The target is the Activator of Hsp90 ATPase homologue 1/2-like C-terminal domain-containing protein from Acidobacteriota.

Target sequence: MCKTITQKVRFRAAPSAVYDLLVSATDEIGRRFRMGEGSGIVVDLAPATRVVRAWREADYPEGVFSMAAFTLRPTETGAELTLTHRGVPKALIPRTEERWRRDYWEPMKRTLTAAASG

Starting minibinder: SEEEQKELQAWFDEFMKSKIIPEDIKKKLRKVFKGVRKEGKPNLETGKRFALNFLDTVNPERIEEYEKLIN

Computed backbone of the complex, before any changes:
């Protein structure tokens, strides 16, 4: 059975500010990306709203890509990001769930809080 | 292998003739699939899985139709 990783995280920043941390100026549908341990192909971009990446890491089986989708909605105090990450090899799911929280959401919260304060 | 890549391309070309997939989604899939082939070199099985995962992600409301088309 294939499990989908789903995480929701809230930021004290507008959706556009969160979006700008997730994408670079050179991201374009069909273009290569590298993001920490992940690499692959940009699948979809909707400013301030949605980023989708065909995602793989060095130890994925040959030919296998997962799909990491980031969606943003405004909240009363900022934005809520919903991650859905489908097709991650089963053995790699626990580390992938932990890494999103530790290496992405927590640093992004610090960055966005610092920007709001400064 | 080169033979697996030719098999995948032949399948993809036939798959993209389907009228079930909206043209704007086909344009996106063509760009993305070209990159995916270069970056990960899927075979027929993993390439079909990718195509289904792509369609489920960008147009999930029609996933049952896409499952039938691919499977």
């Amino acid at each position: 059975m294939c499990k989908t990783i789903t995480q929701k995280v809230r930021f004290r920043a507008a959706p556009s500010a969160v979006y700008d941390l997730l994408v670079s100026a050179t991201d374009e549908i069909g273009r290569r990306f590298r993001m920490g341990e992940g690499s692959g192909i940009v699948v979809d971009l909707a400013p301030a709203t949605r980023v989708v990446r065909a995602w793989r890491e060095a130890d994925y089986p040959e030919g296998v890509f997962s799909m990491a989708a980031f969606t943003l909605r405004p909240t009363e105090t900022g934005a809520e990001l919903t991650l859905t990450h489908r097709g991650v090899p089963k053995a790699l799911i626990p580390r992938t769930e932990e890494r999103w929280r530790r290496d992405y959401w927590e640093p992004m919260k610090r960055t966005l809080t610092a920007a709001a304060s400064g | 292998s080169e033979e697996e890549q030719k098999e995948l391309q032949a399948w993809f070309d036939e798959f993209m003739k389907s009228k079930i997939i909206p043209e704007d989604i086909k344009k996106k899939l063509r760009k993305v699939f070209k990159g995916v082939r270069k970056e990960g070199k899927p075979n027929l099985e993993t390439g079909k899985r990718f195509a289904l995962n792509f369609l489920d992600t960008v147009n999930p409301e029609r996933i049952e139709e896409y499952e039938k088309l691919i499977n």

Every structure and binding outcome described here is a computed prediction, and none has been measured.

The first step makes two replacements in the binder, E39H and F54Y. Glu39, in helix 2, forms a salt bridge with target Arg32 and rests against Ile41, while Phe54, in helix 3, touches target Val43. The pair is predicted to be indistinguishable from the starting design, which remains the current lead. His39 hydrogen-bonds to target Arg32 and Ser39, and Tyr54 adds target Met67. These gains may offset the lost salt bridge, though the two effects cannot be separated.

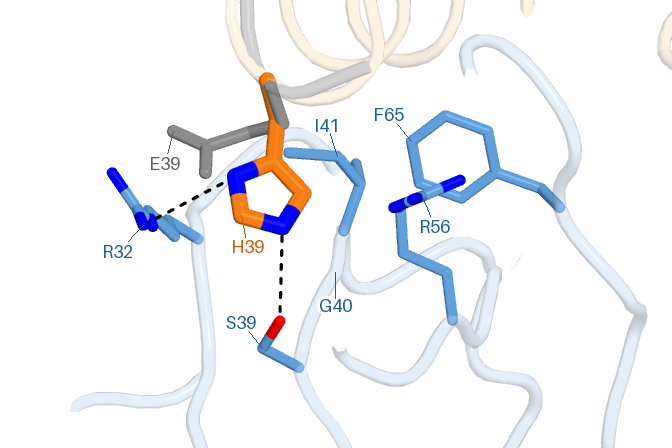
E39H beside target Arg32, Ser39 and Phe65, with the old side chain gray, the new one orange and target residues blue. These views use one predicted model apiece and draw its polar contacts as dashes; the text goes by what most predictions agree on, which may be fewer bonds.

Next come V36T and P42R. Binder Val36, in helix 2, lies against target Ile41 and Phe65, and Pro42, in the following loop, meets target Gly63. The predicted affinity is severely compromised. Both new residues keep those partners, but the backbone hydrogen bond from binder Gly40 to target Gly63 disappears. A hydroxyl on a nonpolar patch or a charge in the loop could each be responsible.

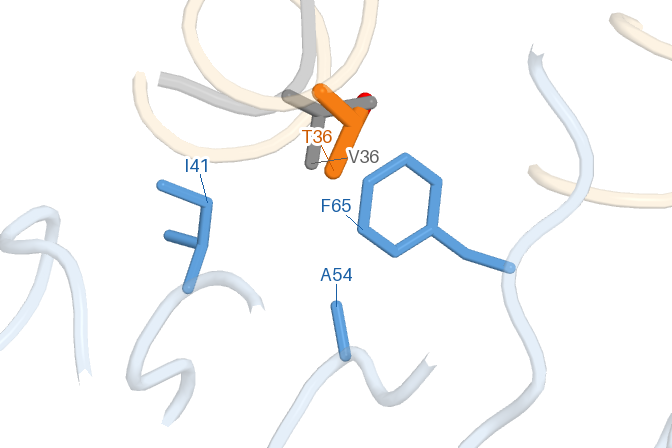
V36T with target Ile41, Ala54 and Phe65.

Step 3 combines P42L, at the same loop position, with T57E in helix 3. Thr57 touches target Val52 and Met67 and hydrogen-bonds through its backbone to Arg50. Incorporating the pair is expected to boost affinity, and this design becomes the current lead. Leu42 reaches target Phe65 as well as Gly63, while Glu57 keeps the threonine's contacts and adds salt bridges to target Arg50 and Arg86. Added nonpolar contact and complementary charge may both contribute.

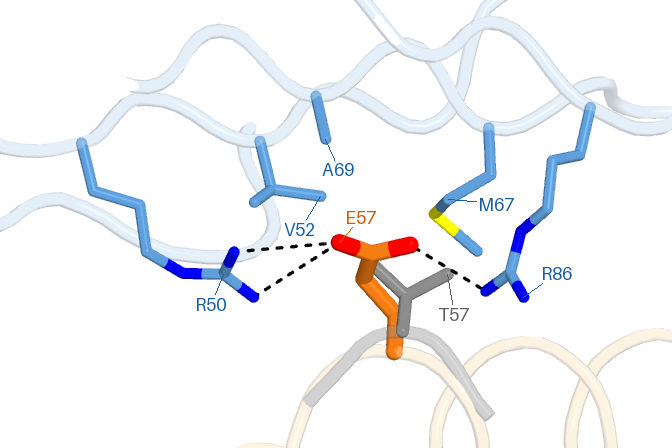
T57E among target Arg50, Val52, Met67 and Arg86.

F50Y adds a hydroxyl to a helix 3 ring that sits on target Ala54, Phe65 and Met67. The variant is flagged as probably far looser than the current lead. Tyr50 retains all three partners, so the contacts do little to explain the size of the drop. A plausible cause is the cost of burying a polar group in a hydrophobic site.

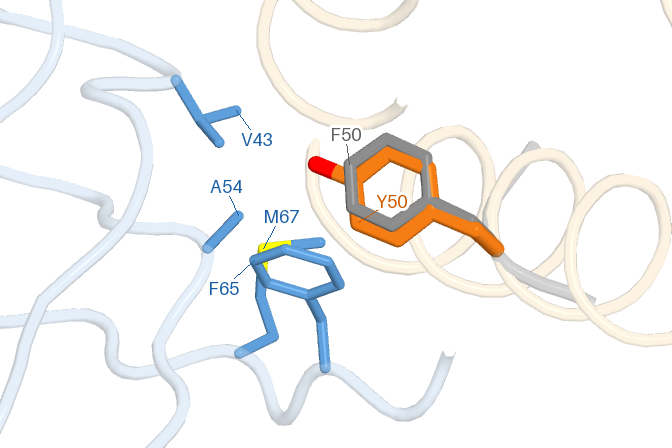
F50Y with target Ala54, Phe65 and Met67.

Step 5 changes helix 2 with K31F and E39S. Lys31 only grazes target Ile29 and Gly30, whereas Glu39 now lies along target Arg32, Gly40, Ile41 and Phe65, still pairing with the arginine. Computed affinity falls sharply. Phe31 settles against Ile29 and Gly30, but Ser39 keeps only Phe65. The short serine may leave too much surface uncovered, although the new ring could also be at fault.

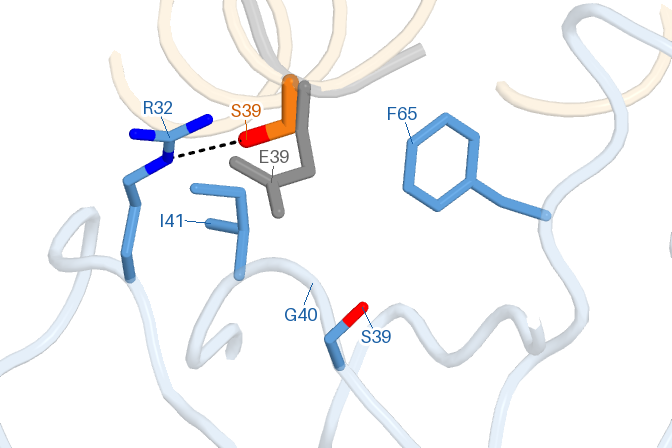
E39S near target Arg32, Gly40, Ile41 and Phe65.

E39L changes the same salt-bridging glutamate on its own. Incorporating it is not expected to alter affinity appreciably, and the current lead stays. Leu39 cannot form the salt bridge, yet it still covers target Arg32, Gly40 and Ile41. This suggests that a side chain large enough to lie along this surface can do without the negative charge.

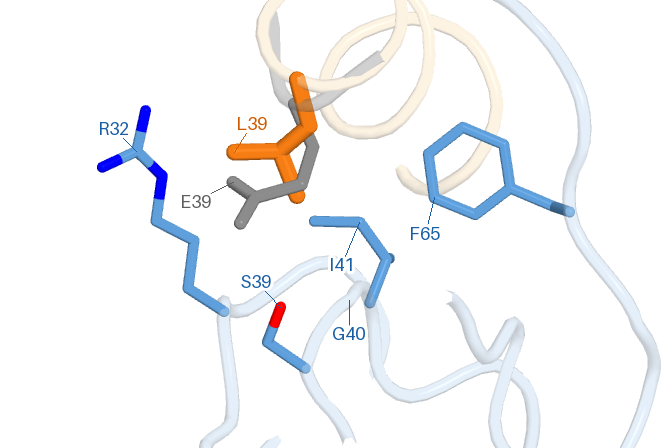
E39L alongside target Arg32, Gly40 and Ile41.

Step 7 makes the replacement L42D, where the binder's leucine contacts target Gly63 and Phe65. The result is probably much looser than the current lead in the prediction. Asp42 hardly reaches Gly63 and loses Phe65, and binder Val36 slips off target Ile41. A short, charged side chain is likely a poor substitute for leucine beside an aromatic ring.

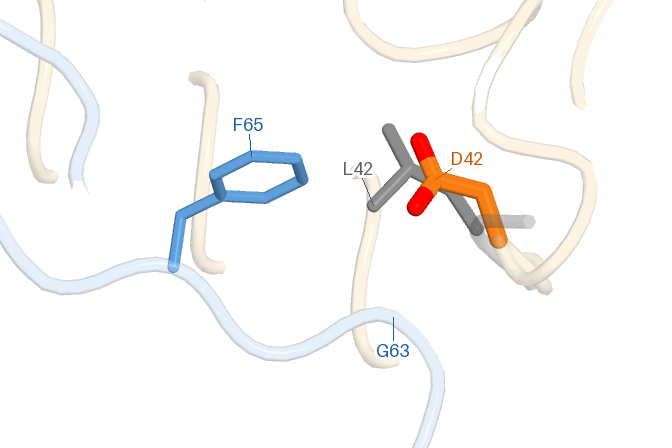
L42D with target Gly63 and Phe65.

L42H revisits that leucine, this time with E57Q, which alters the glutamate paired with target Arg50 and Arg86. The predicted affinity is again heavily compromised. His42 keeps both of the leucine's partners, but Gln57 loses the two salt bridges and retains only target Val52. Removing the charge is the more visible explanation, though the polarity of histidine may also cost something.

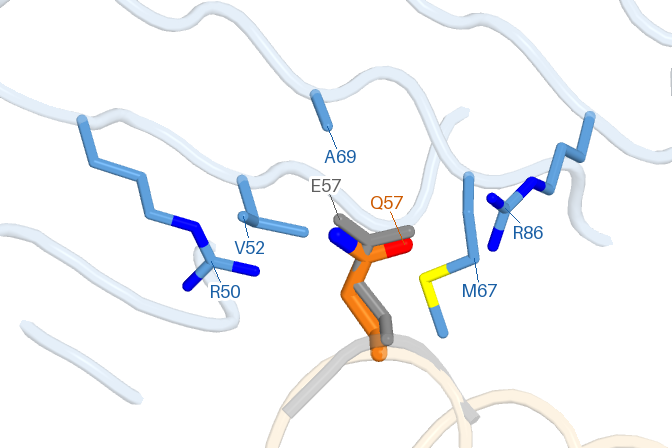
E57Q with target Arg50, Val52, Met67 and Arg86.

Step 9 pairs E39G with L42I, changing the glutamate that lies along target Arg32 and the leucine that meets target Gly63 and Phe65. Incorporating them is expected to reduce affinity. Gly39 keeps only a faint contact with Arg32, and Ile42 touches Gly63 without Phe65. Either loss could matter, and the latter hints that shape counts at position 42 as well as hydrophobicity.

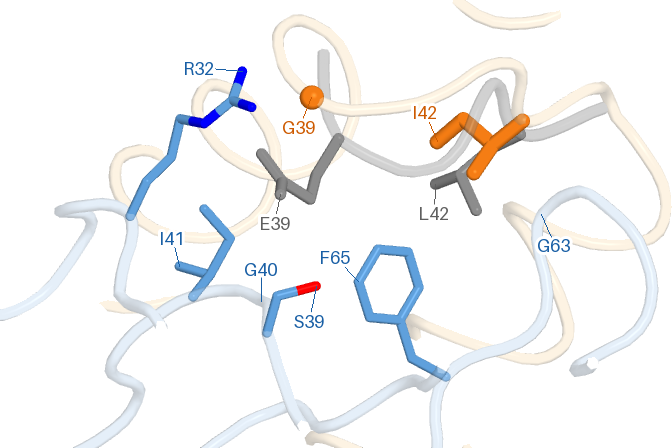
E39G and L42I with target Arg32, Ile41, Gly63 and Phe65.

K28R concerns a helix 2 lysine that rests on target Ile29 and forms a salt bridge with Asp44. It is flagged as probably indistinguishable from the current lead and is not carried forward. Arg28 reproduces both interactions, so either long, positive side chain appears to serve.

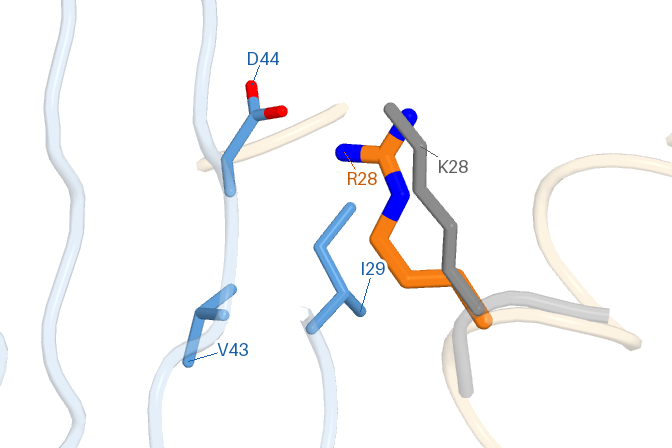
K28R with target Ile29 and Asp44.

In step 11, E57K reverses the charge of the binder residue bridging target Arg50 and Arg86. The computed affinity is compromised. Lys57 still lies on target Val52 and Met67, and even adds contact with Ala69 and a hydrogen bond to Thr84, but both salt bridges are gone. Because this replacement is made alone, it gives the clearest evidence that the two arginines favor an acidic partner.

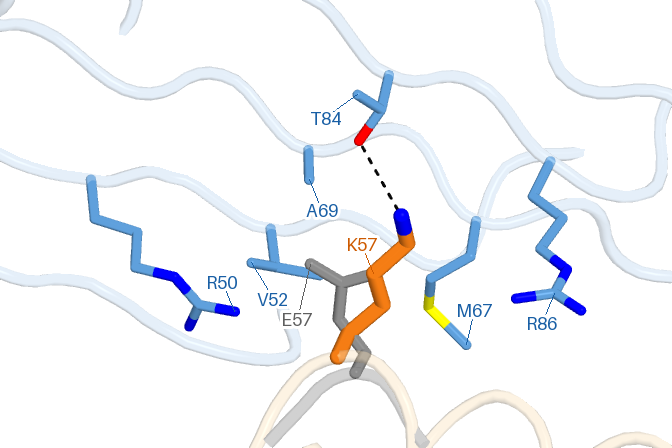
E57K among target Arg50, Ala69, Thr84 and Arg86.

K31V and V32R change neighbors in helix 2. Lys31 is at the fringe of the interface, while Val32 sits on target Ile41 and Val43. Incorporating both is predicted to reduce affinity greatly. Val31 makes no lasting contact. Arg32 of the binder hydrogen-bonds to the backbone of target Val43 but gives up Ile41, and binder Lys28 loses its salt bridge to Asp44. A long, charged residue probably disrupts this hydrophobic patch, although its effect is not isolated.

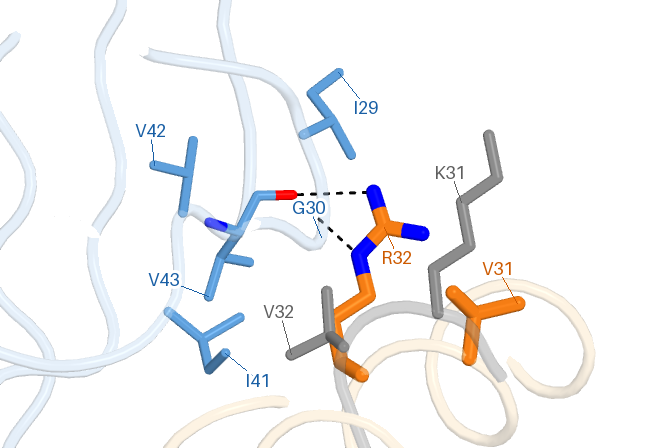
V32R and K31V with target Ile29, Gly30, Ile41 and Val43.

Step 13, G40L, adds a side chain at the end of binder helix 2, where the glycine lightly brushes target Phe65. The model marks it as probably looser than the current lead. Leu40 reaches target Arg56, Gly63 and Phe65, but its binder neighbors suffer: Glu39 loses target Gly40 and Phe65, and Lys41 loses target Glu62. Glycine may allow a close approach or a backbone turn that leucine hinders.

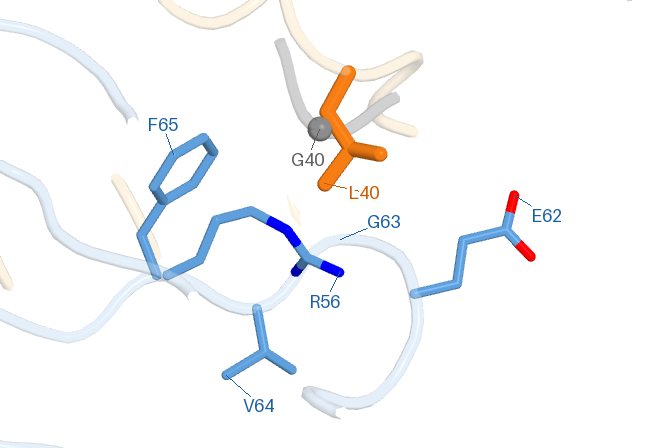
G40L with target Arg56, Glu62, Gly63 and Phe65.

K41P and F50H follow. The binder's loop residue Lys41 touches target Glu62, and Phe50 occupies the patch formed by target Ala54, Phe65 and Met67. Predicted affinity drops steeply. Pro41 keeps its contact, whereas His50 scarcely meets any of its three partners. As with tyrosine, a more polar ring seems ill suited to this site, though proline could also strain the loop.

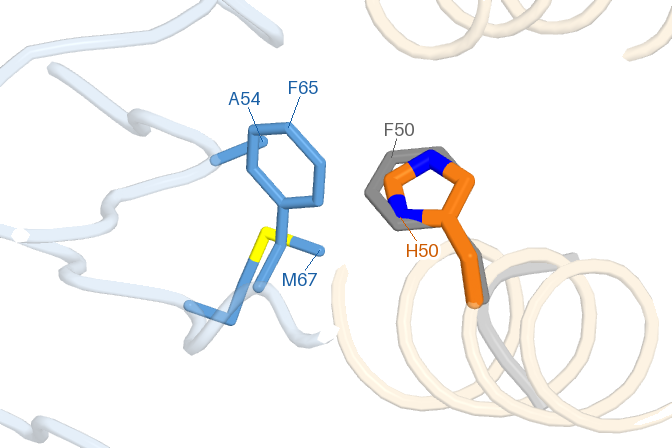
F50H with target Ala54, Phe65 and Met67.

Step 15 introduces N53L in helix 3, where the asparagine makes only marginal contact with target Met67 and Arg86. Incorporating it is expected to boost affinity, and the variant becomes the current lead. Leu53 fits against target Ser66, Met67 and Arg86, and binder Arg49 gains hydrogen bonds to the backbone of target Phe65 and Gly87, although Glu57 loses its backbone bond to Arg50. Leucine likely fills an underused space and helps seat the helix.

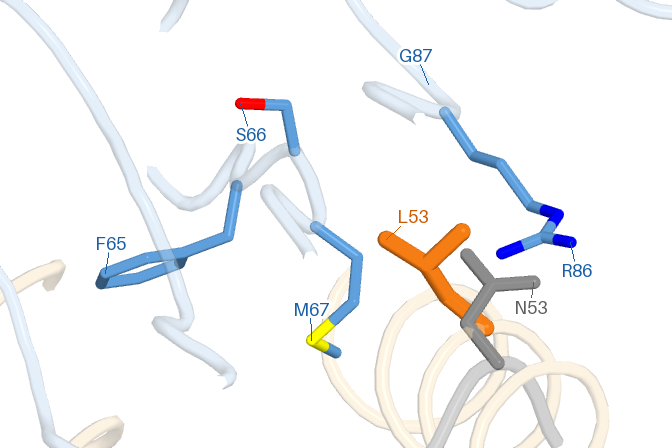
N53L with target Ser66, Met67 and Arg86.

K41R lengthens the binder loop residue that touches target Glu62. The variant is predicted to be indistinguishable from the current lead and is not kept. Arg41 adds a salt bridge to Glu62, but an ion pair at the edge of an interface competes with water, which may explain why it brings no clear gain.

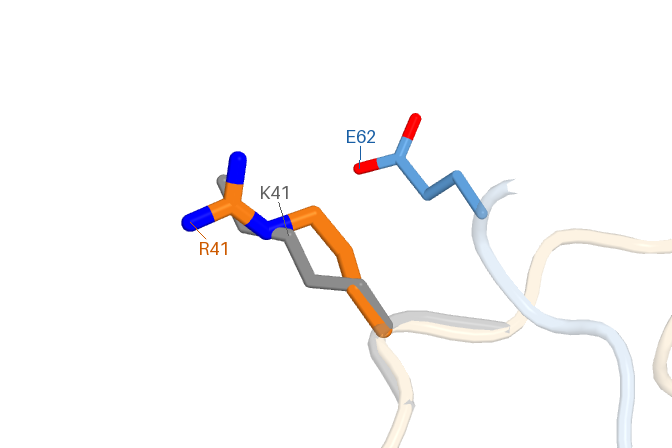
K41R with target Glu62.

The best design overall is therefore the one from step 15. It carries P42L, T57E and N53L, is predicted to bind more tightly than the starting design, and has a confidently modelled interface.

Final minibinder: SEEEQKELQAWFDEFMKSKIIPEDIKKKLRKVFKGVRKEGKLNLETGKRFALLFLDEVNPERIEEYEKLIN

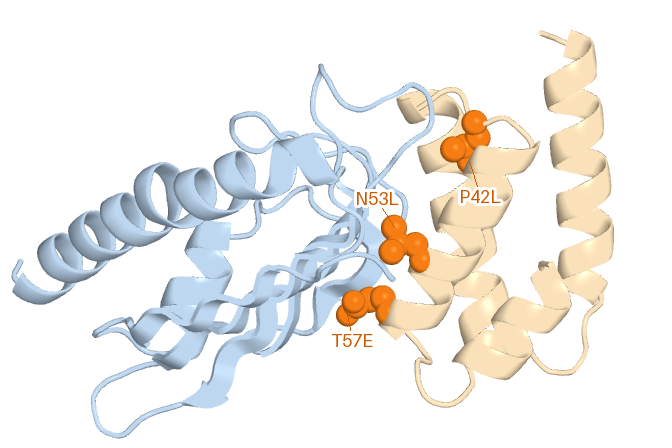
The final complex, with the target pale blue, the binder pale orange and side chains that differ from the start as orange spheres.

For this target, the predictions favor a hydrophobic center flanked by matched charges. Binder Phe50 belongs on target Ala54, Phe65 and Met67, with Leu53 beside Met67 and Leu42 reaching Gly63 and Phe65. Binder Val32, Val36 and Phe54 cover target Ile41 and Val43, although the evidence for keeping the valines comes only from paired replacements. At the flanks, binder position 57 favors glutamate facing target Arg50 and Arg86, position 28 accepts lysine or arginine facing Asp44, and Arg49 bonds to the target backbone.

Binder position 39 tolerates glutamate, leucine and apparently histidine, whereas designs with serine or glycine there fare worse, and position 41 accepts either lysine or arginine. The predictions disfavor polar rings at binder position 50, aspartate at 42, a positive charge at 57 and a bulky residue in place of binder Gly40. Extra contacts alone are a poor guide, since they can come at the expense of charge pairing or the fit of neighboring residues.